The binder covers a mixed surface on YvaP, a putative HTH-type transcriptional regulator from the Terrabacteria group. Helices contribute an aromatic side chain and several charges, while neighboring strands lead into a loop rich in proline and aliphatic residues.

Target sequence: MKNFEMCPRFEKAVDLLSKRWVALIVFVLIPGPCRFGEIESCLSNLSGKVLSDRLKELENEGIVQRTVYPDIPVRIEYSLTAKGTALAPILKEIGNWSSEWVELGAGSPS

Starting minibinder, 63 residues: ESSYEKEIKALIKEVAKRLGVEPTEELIEETLKQIKEIEKDEYLDEEDIIDIAEAYIEAILKQ

In silico complex, binder last:
């Protein structure tokens, strides 16, 4: 198509989702709020510093909400916003596509 | 005593002042204990430390 123009919003969304760990962090949070250590345990190759940086970035993007509960002891939880929750069906479709098209190494042919 | 603990205590003192609370030695030490306990299981940057201190002091004020 000679006059194709990339939608700036689409390009920005793809850039965000292509950042390492972003989609996986959102995926971990879909079932409900998590504490930092709970997220970290689900993402075994992710350092605490990198997780902290990604969560701050997702908070700045309005995708993740950080809530500090004034309990004794104090508790910090991370959850998806409405904007973040809207990503859930997109991740599901990535899962559907991957089930059909992605191969996992040298697994047995069926 | 450690340089890190001194920095945290300075942050706690500033938070207490912003909340209109006297930054007594007891308050500072108890708040530091909260932060160190959470730090056992979580990575905390300066923003997190400030938020924990604020939340803890607010919780005490409600007691």
């Amino acid at each position: 198509m000679k006059n194709f123009e990339m939608c700036p919003r689409f390009e920005k969304a793809v850039d965000l989702l292509s950042k390492r760990w972003v989609a996986l962090i959102v995926f971990v949070l879909i079932p409900g709020p998590c504490r930092f250590g709970e997220i970290e345990s689900c993402l075994s190759n992710l350092s605490g510093k990198v997780l902290s940086d990604r969560l701050k970035e997702l908070e700045n993007e309005g995708i993740v909400q950080r809530t500090v509960y004034p309990d004794i002891p104090v508790r910090i939880e991370y959850s998806l916003t409405a904007k973040g929750t809207a990503l859930a069906p997109i991740l599901k479709e990535i899962g559907n596509w991957s089930s059909e098209w992605v191969e996992l190494g040298a697994g047995s042919p069926s | 005593e450690s340089s890190y603990e001194k920095e945290i205590k300075a942050l706690i003192k500033e938070v207490a002042k912003r909340l209109g609370v006297e930054p007594t030695e007891e308050l500072i030490e108890e708040t530091l204990k909260q932060i160190k306990e959470i730090e056992k299981d979580e990575y905390l940057d300066e923003e997190d430390i400030i938020d924990i201190a604020e939340a803890y002091i607010e919780a005490i004020l409600k007691q």

The binder's loop between helices 2 and 3 lies against target F36, G48, K49 and S52. Acidic binder residues around the start of helix 3 pair with target K56 and R66. Further along, helices 2 and 3 meet the largely nonpolar target stretch from P70 to I76. All structures and binding outcomes here come from computation, not measurement.

Each candidate makes one swap in the parent, the best binder design up to that point.

## Candidate 1: E42Q

E42, in the binder's loop, forms a salt bridge with target R35 and rests against target F36. The swap to glutamine is predicted to stabilize the complex, and E42Q is carried forward. Q42 keeps the contact with F36 but gives up the salt bridge. A neutral amide may be cheaper to shield from water beside an aromatic ring than a carboxylate of similar shape.

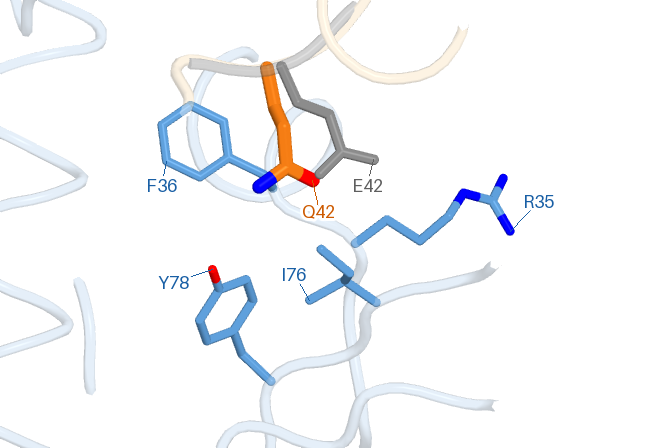
E42Q with target R35, F36, I76 and Y78, showing the old side chain in gray, the new one in orange and target residues in blue. The close-ups each come from a single predicted structure, whose polar contacts are dashed; a bond that most other predictions lack is treated as absent in the text.

## Candidate 2: Q63M

Q63, the binder's last residue, only grazes target I72. Methionine leaves predicted stability about the same, so the parent stays. M63 does settle against I72, but a contact made by a potentially mobile chain end may be worth little.

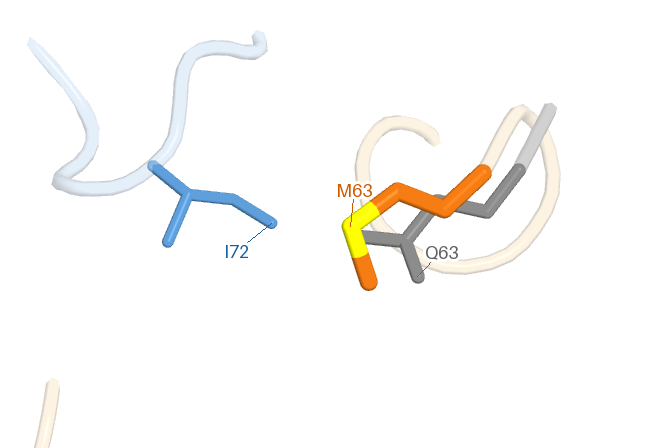
Q63M beside target I72.

## Candidate 3: Y43P

In the parent, loop residue Y43 leans on target K49 and S52. Proline is predicted to stabilize the complex, making E42Q/Y43P the new parent. P43 keeps the contact with S52 and meets target F36 and G48 in place of K49. Its compact ring probably fits this patch well, and its restricted backbone may help hold the loop in a binding shape.

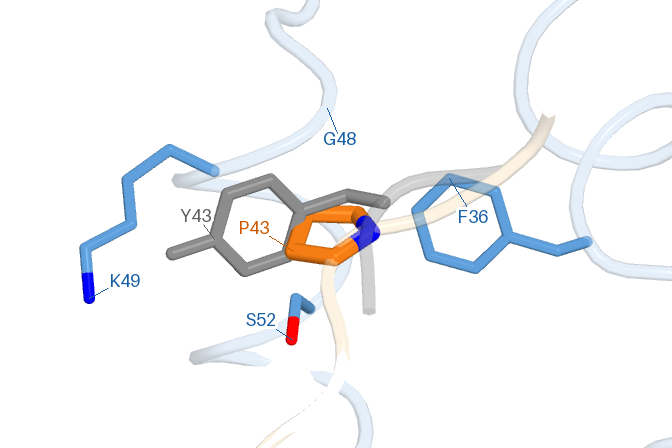
Y43P with target F36, G48, K49 and S52.

## Candidate 4: Q63M

With P43 in place, the binder's terminal Q63 still just brushes target I72. Methionine is again predicted to neither stabilize nor destabilize the complex, and is not kept. It makes the same closer contact with I72, so the altered loop appears not to change the value of this position.

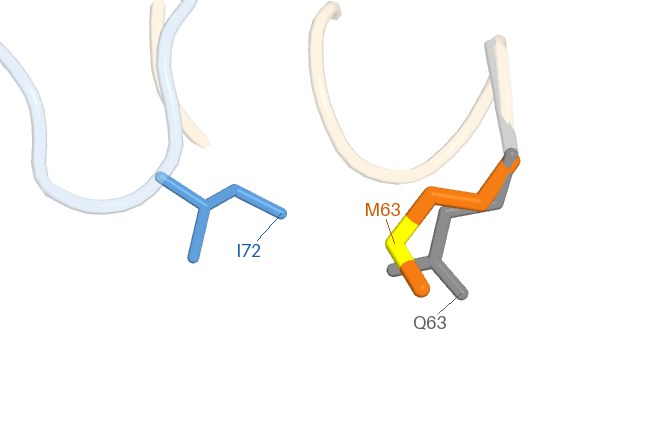
Q63M and target I72.

## Candidate 5: E47R

E47, early in binder helix 3, now has only a marginal contact with target R66. Reversing its charge has little predicted effect on stability, and the parent stands. R47 forms a salt bridge with target E59 but also lies against the positively charged R66, while binder D48 loses its bridge to target K56. The gain and the costs plausibly cancel.

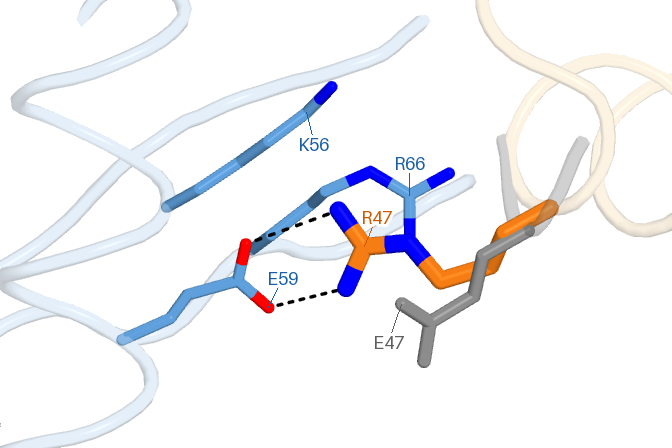
E47R among target K56, E59 and R66.

## Candidate 6: I60M

I60, late in binder helix 3, scarcely reaches target I72. The complex is predicted to be about as stable with methionine, so isoleucine stays. The longer side chain rests on I72, but as at binder position 63, extra contact with this residue seems to add little.

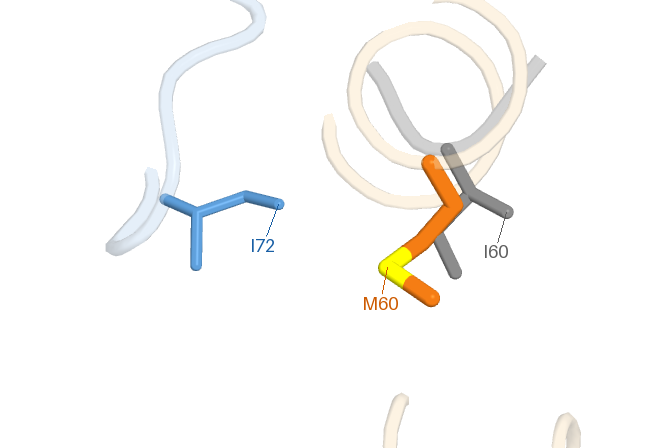
I60M next to target I72.

## Candidate 7: Q34A

Q34, on binder helix 2, lies against target P73 and hydrogen-bonds to the backbone of target V74. Trimming it to alanine leaves predicted stability essentially unchanged, and the parent is retained. A34 has no persistent target contact, and binder Y56 loses touch with target I72. The hydrogen bond may bring little net benefit because water can satisfy the same groups.

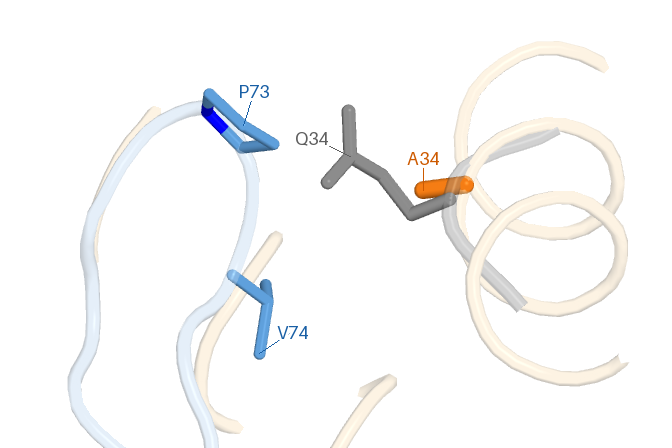
Q34A with target P73 and V74.

## Candidate 8: D51E

D51, on binder helix 3, forms a salt bridge with target R66. Lengthening it to glutamate is predicted to destabilize the complex, and the swap is dropped. E51 keeps the bridge and adds contact with target V68, so the contacts alone do not explain the result. The shorter aspartate may place its charge with less loss of flexibility.

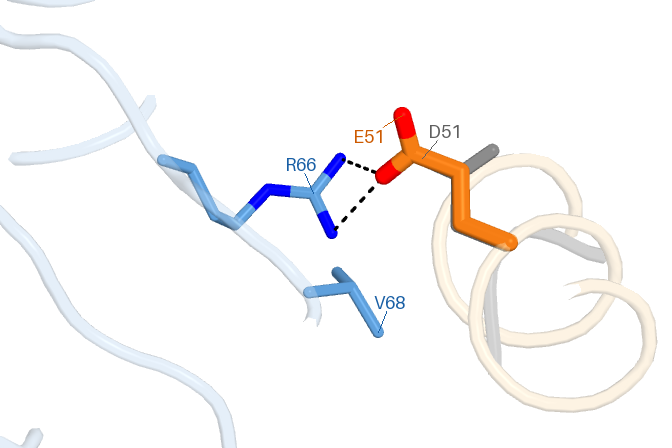
D51E with target R66 and V68.

## Candidate 9: Q63R

Arginine replaces the binder's terminal Q63, which skims target I72. Predicted stability holds about level, and the parent stays. R63 lies against I72 as methionine does, which suggests that this contact matters little whether the side chain is charged or nonpolar.

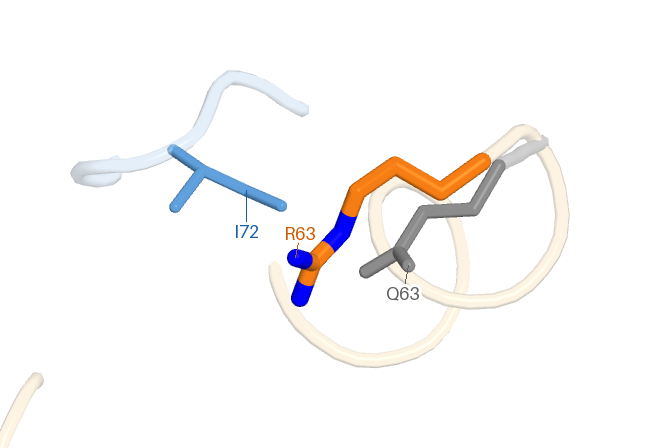
Q63R beside target I72.

## Candidate 10: D48M

D48, on binder helix 3, makes salt bridges to target K56 and R66. The swap to methionine is predicted to be roughly neutral and is not adopted. M48 loses the bridges and instead lies along R66. Nonpolar contact may compensate for ion pairs whose attraction is partly offset by the cost of shedding water.

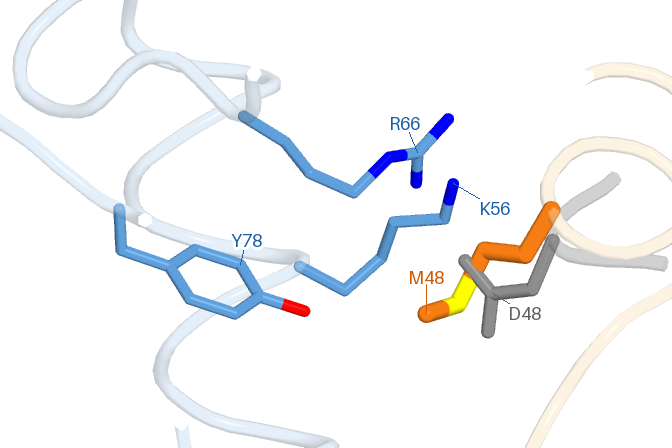
D48M with target K56, R66 and Y78.

## Candidate 11: Q42F

In the current parent, loop residue Q42 touches target F36 and also hydrogen-bonds to target Y78. Phenylalanine is predicted to destabilize the complex greatly, so glutamine stays. F42 still meets F36, but the hydrogen bond is gone, and binder P43 comes away from target F36 and G48. The bulky ring probably disturbs the seating of the loop as well as removing a polar partner.

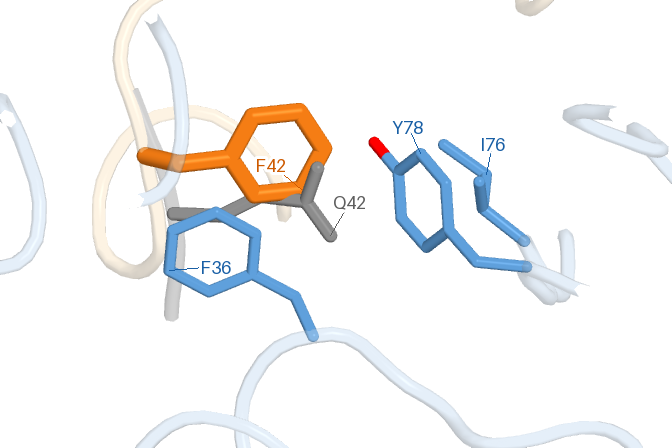
Q42F with target F36, I76 and Y78.

## Candidate 12: A59K

A59, on binder helix 3, nestles against target P70, D71 and I72. Lysine here is predicted to destabilize the complex and is set aside. K59 retains P70 and I72 but not D71. Elsewhere, binder Q34 loses target P73 and binder A55 loses target V74, suggesting that the long side chain nudges the target loop away.

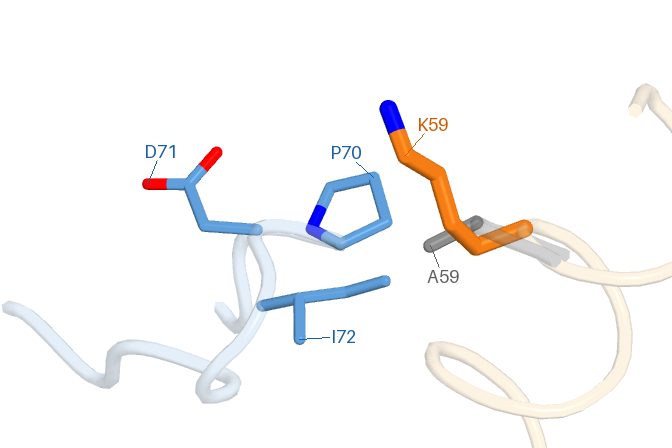
A59K against target P70, D71 and I72.

## Candidate 13: Y56V

Y56, on binder helix 3, spans target I72 and V74. The prediction for valine is a destabilized complex, and the parent keeps tyrosine. V56 reaches only V74. Binder I38 and I52 both lose target V74, and binder A59 loses target D71, although binder E58 gains target P70. The large ring likely supports the packing of the whole nonpolar cluster.

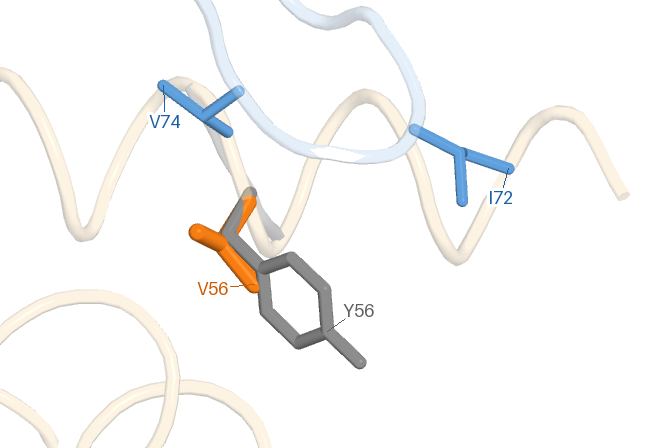
Y56V with target I72 and V74.

## Candidate 14: D41E

D41, at the end of binder helix 2, makes only glancing contact with target F36 and E40. Glutamate brings no clear change in predicted stability and is not kept. E41 is just as loosely engaged with both, so the extra length apparently finds nothing useful.

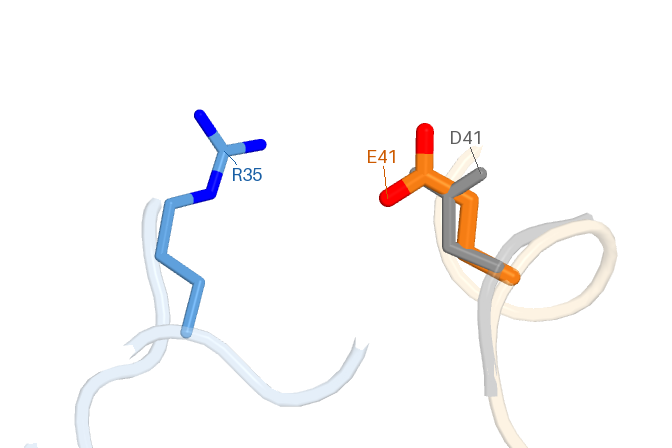
D41E shown with target R35.

## Candidate 15: Q34S

Serine replaces binder Q34, the helix 2 residue that contacts target P73 and the backbone of target V74. The complex is predicted to be neither stabilized nor destabilized, and the parent stands. S34 hardly reaches V74, and binder Y56 again loses target I72. Together with Q34A, this suggests that the glutamine's contacts are dispensable.

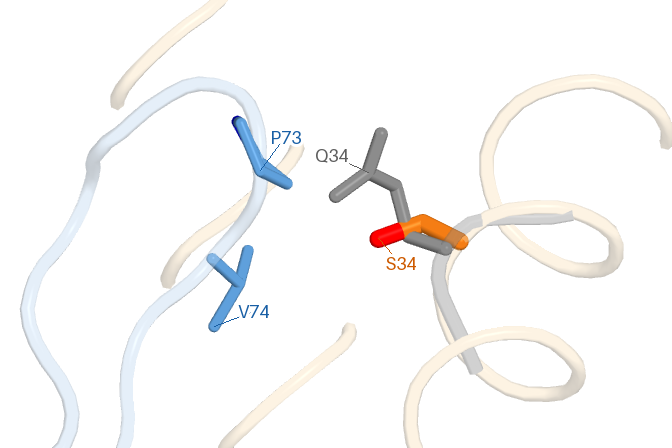
Q34S with target P73 and V74.

## Candidate 16: A59M

Binder A59 presents its methyl group to target P70, D71 and I72. Methionine is predicted to destabilize the complex severely and is discarded. M59 touches the same residues, but binder Q34, A55 and Y56 lose target P73, V74 and I72, respectively. Since an uncharged side chain causes losses like those seen with lysine, size is the likely problem.

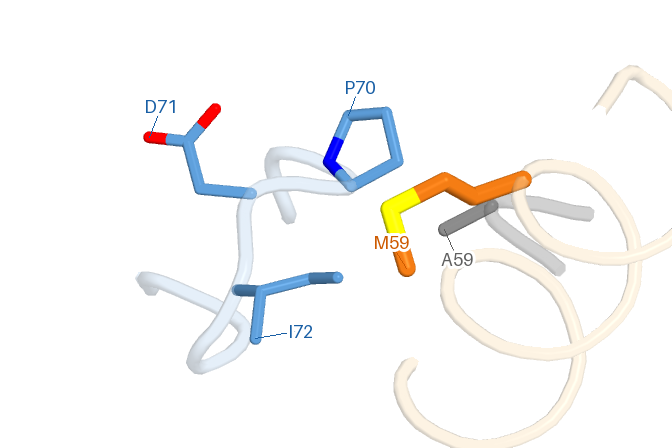
A59M against target P70, D71 and I72.

## Candidate 17: Q42V

Binder Q42 links the loop to target F36 and, through a hydrogen bond, to target Y78. A swap to valine is predicted to destabilize the complex, leaving the parent in place. V42 keeps F36 but cannot make the side-chain hydrogen bond. With glutamate and phenylalanine also less favored, this site appears to prefer a side chain that is polar yet uncharged.

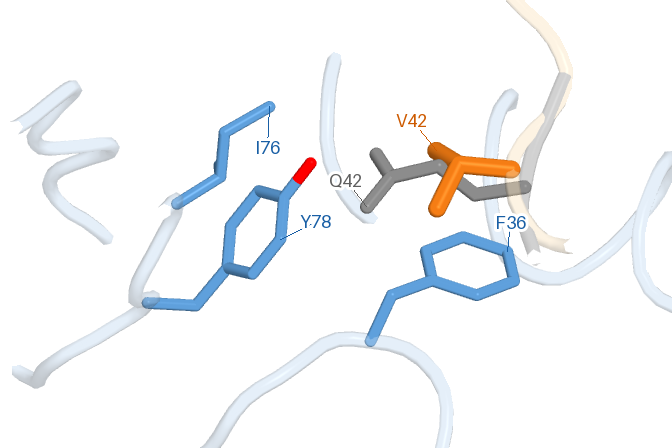
Q42V with target F36, I76 and Y78.

## Candidate 18: A59N

Asparagine takes the place of binder A59, where helix 3 meets target P70, D71 and I72. It is predicted to destabilize the complex, so alanine stays. N59 touches P70 and hydrogen-bonds to its backbone but loses D71 and I72. Binder Q34 and A55 again part from target P73 and V74, so the new bond seemingly cannot pay for the added bulk.

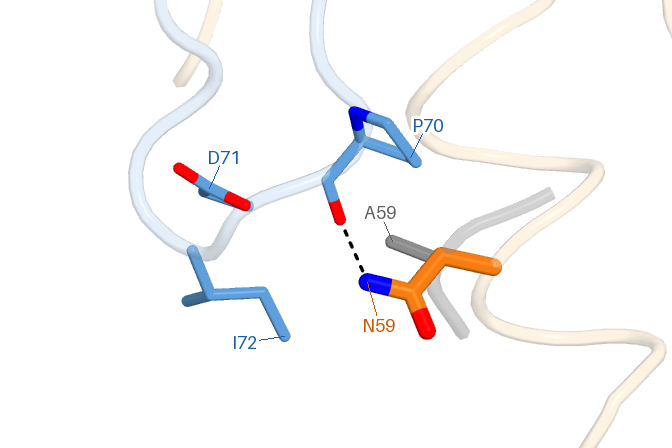
A59N against target P70, D71 and I72.

## Candidate 19: I38F

I38, on binder helix 2, rests on target V74. Phenylalanine is predicted to destabilize the complex and is not carried forward. F38 keeps V74 and also reaches target I76, so lost contacts do not account for the outcome. The rigid ring may fit the space less comfortably than isoleucine.

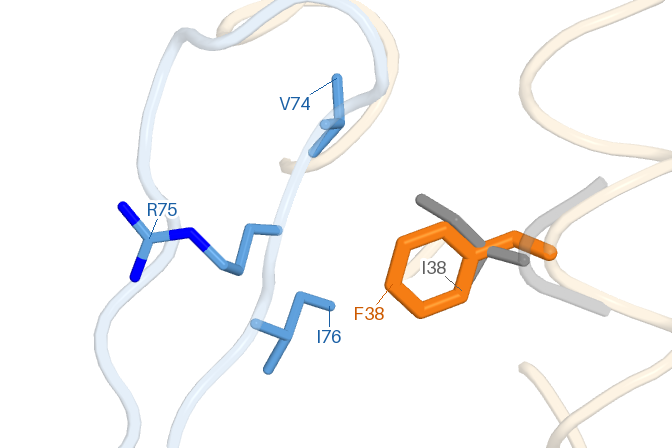
I38F with target V74, R75 and I76.

## The resulting design

The best design overall is E42Q/Y43P. Its complex is predicted to be far more stable than that of the starting binder, and its interface is modelled with confidence.

Final sequence: ESSYEKEIKALIKEVAKRLGVEPTEELIEETLKQIKEIEKDQPLDEEDIIDIAEAYIEAILKQ

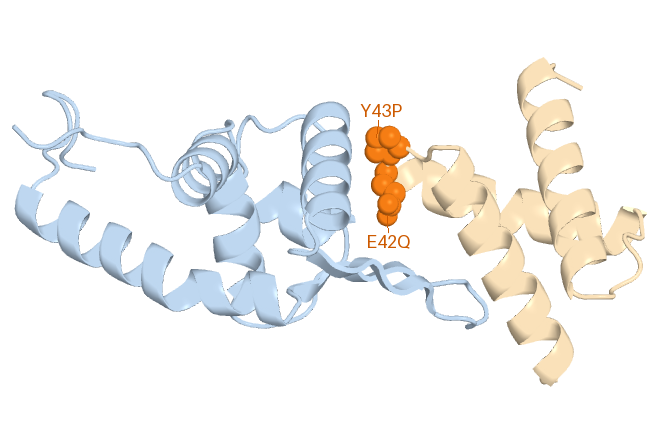
The whole final complex, with the target in pale blue, the binder in pale orange and the E42Q/Y43P side chains as orange spheres.

## What this target wants from a binder

The predictions favor a compact, uncharged pair of binder loop residues over target F36. Glutamine at 42 offers a hydrogen bond to target Y78, and proline at 43 sits against target F36, G48 and S52. Nonpolar replacements at 42 are disfavored, phenylalanine especially.

Along the target stretch from P70 to I76, the modelled interface rests on binder I38, I52, A55, Y56 and A59, although 52 and 55 are untested. The preference is for an aliphatic side chain over a ring at 38, a large aromatic at 56 and a very small residue at 59, where every enlargement tried is predicted to destabilize the complex.

Binder D45, D48 and D51 pair with the basic patch of target K56 and R66. Aspartate is favored over glutamate at 51, whereas 48 tolerates methionine. The swaps tried at binder positions 34, 41, 47, 60 and 63 make little predicted difference. Overall, the predictions favor keeping a close fit at the center of the site, and offer little reward for extra contacts at its rim.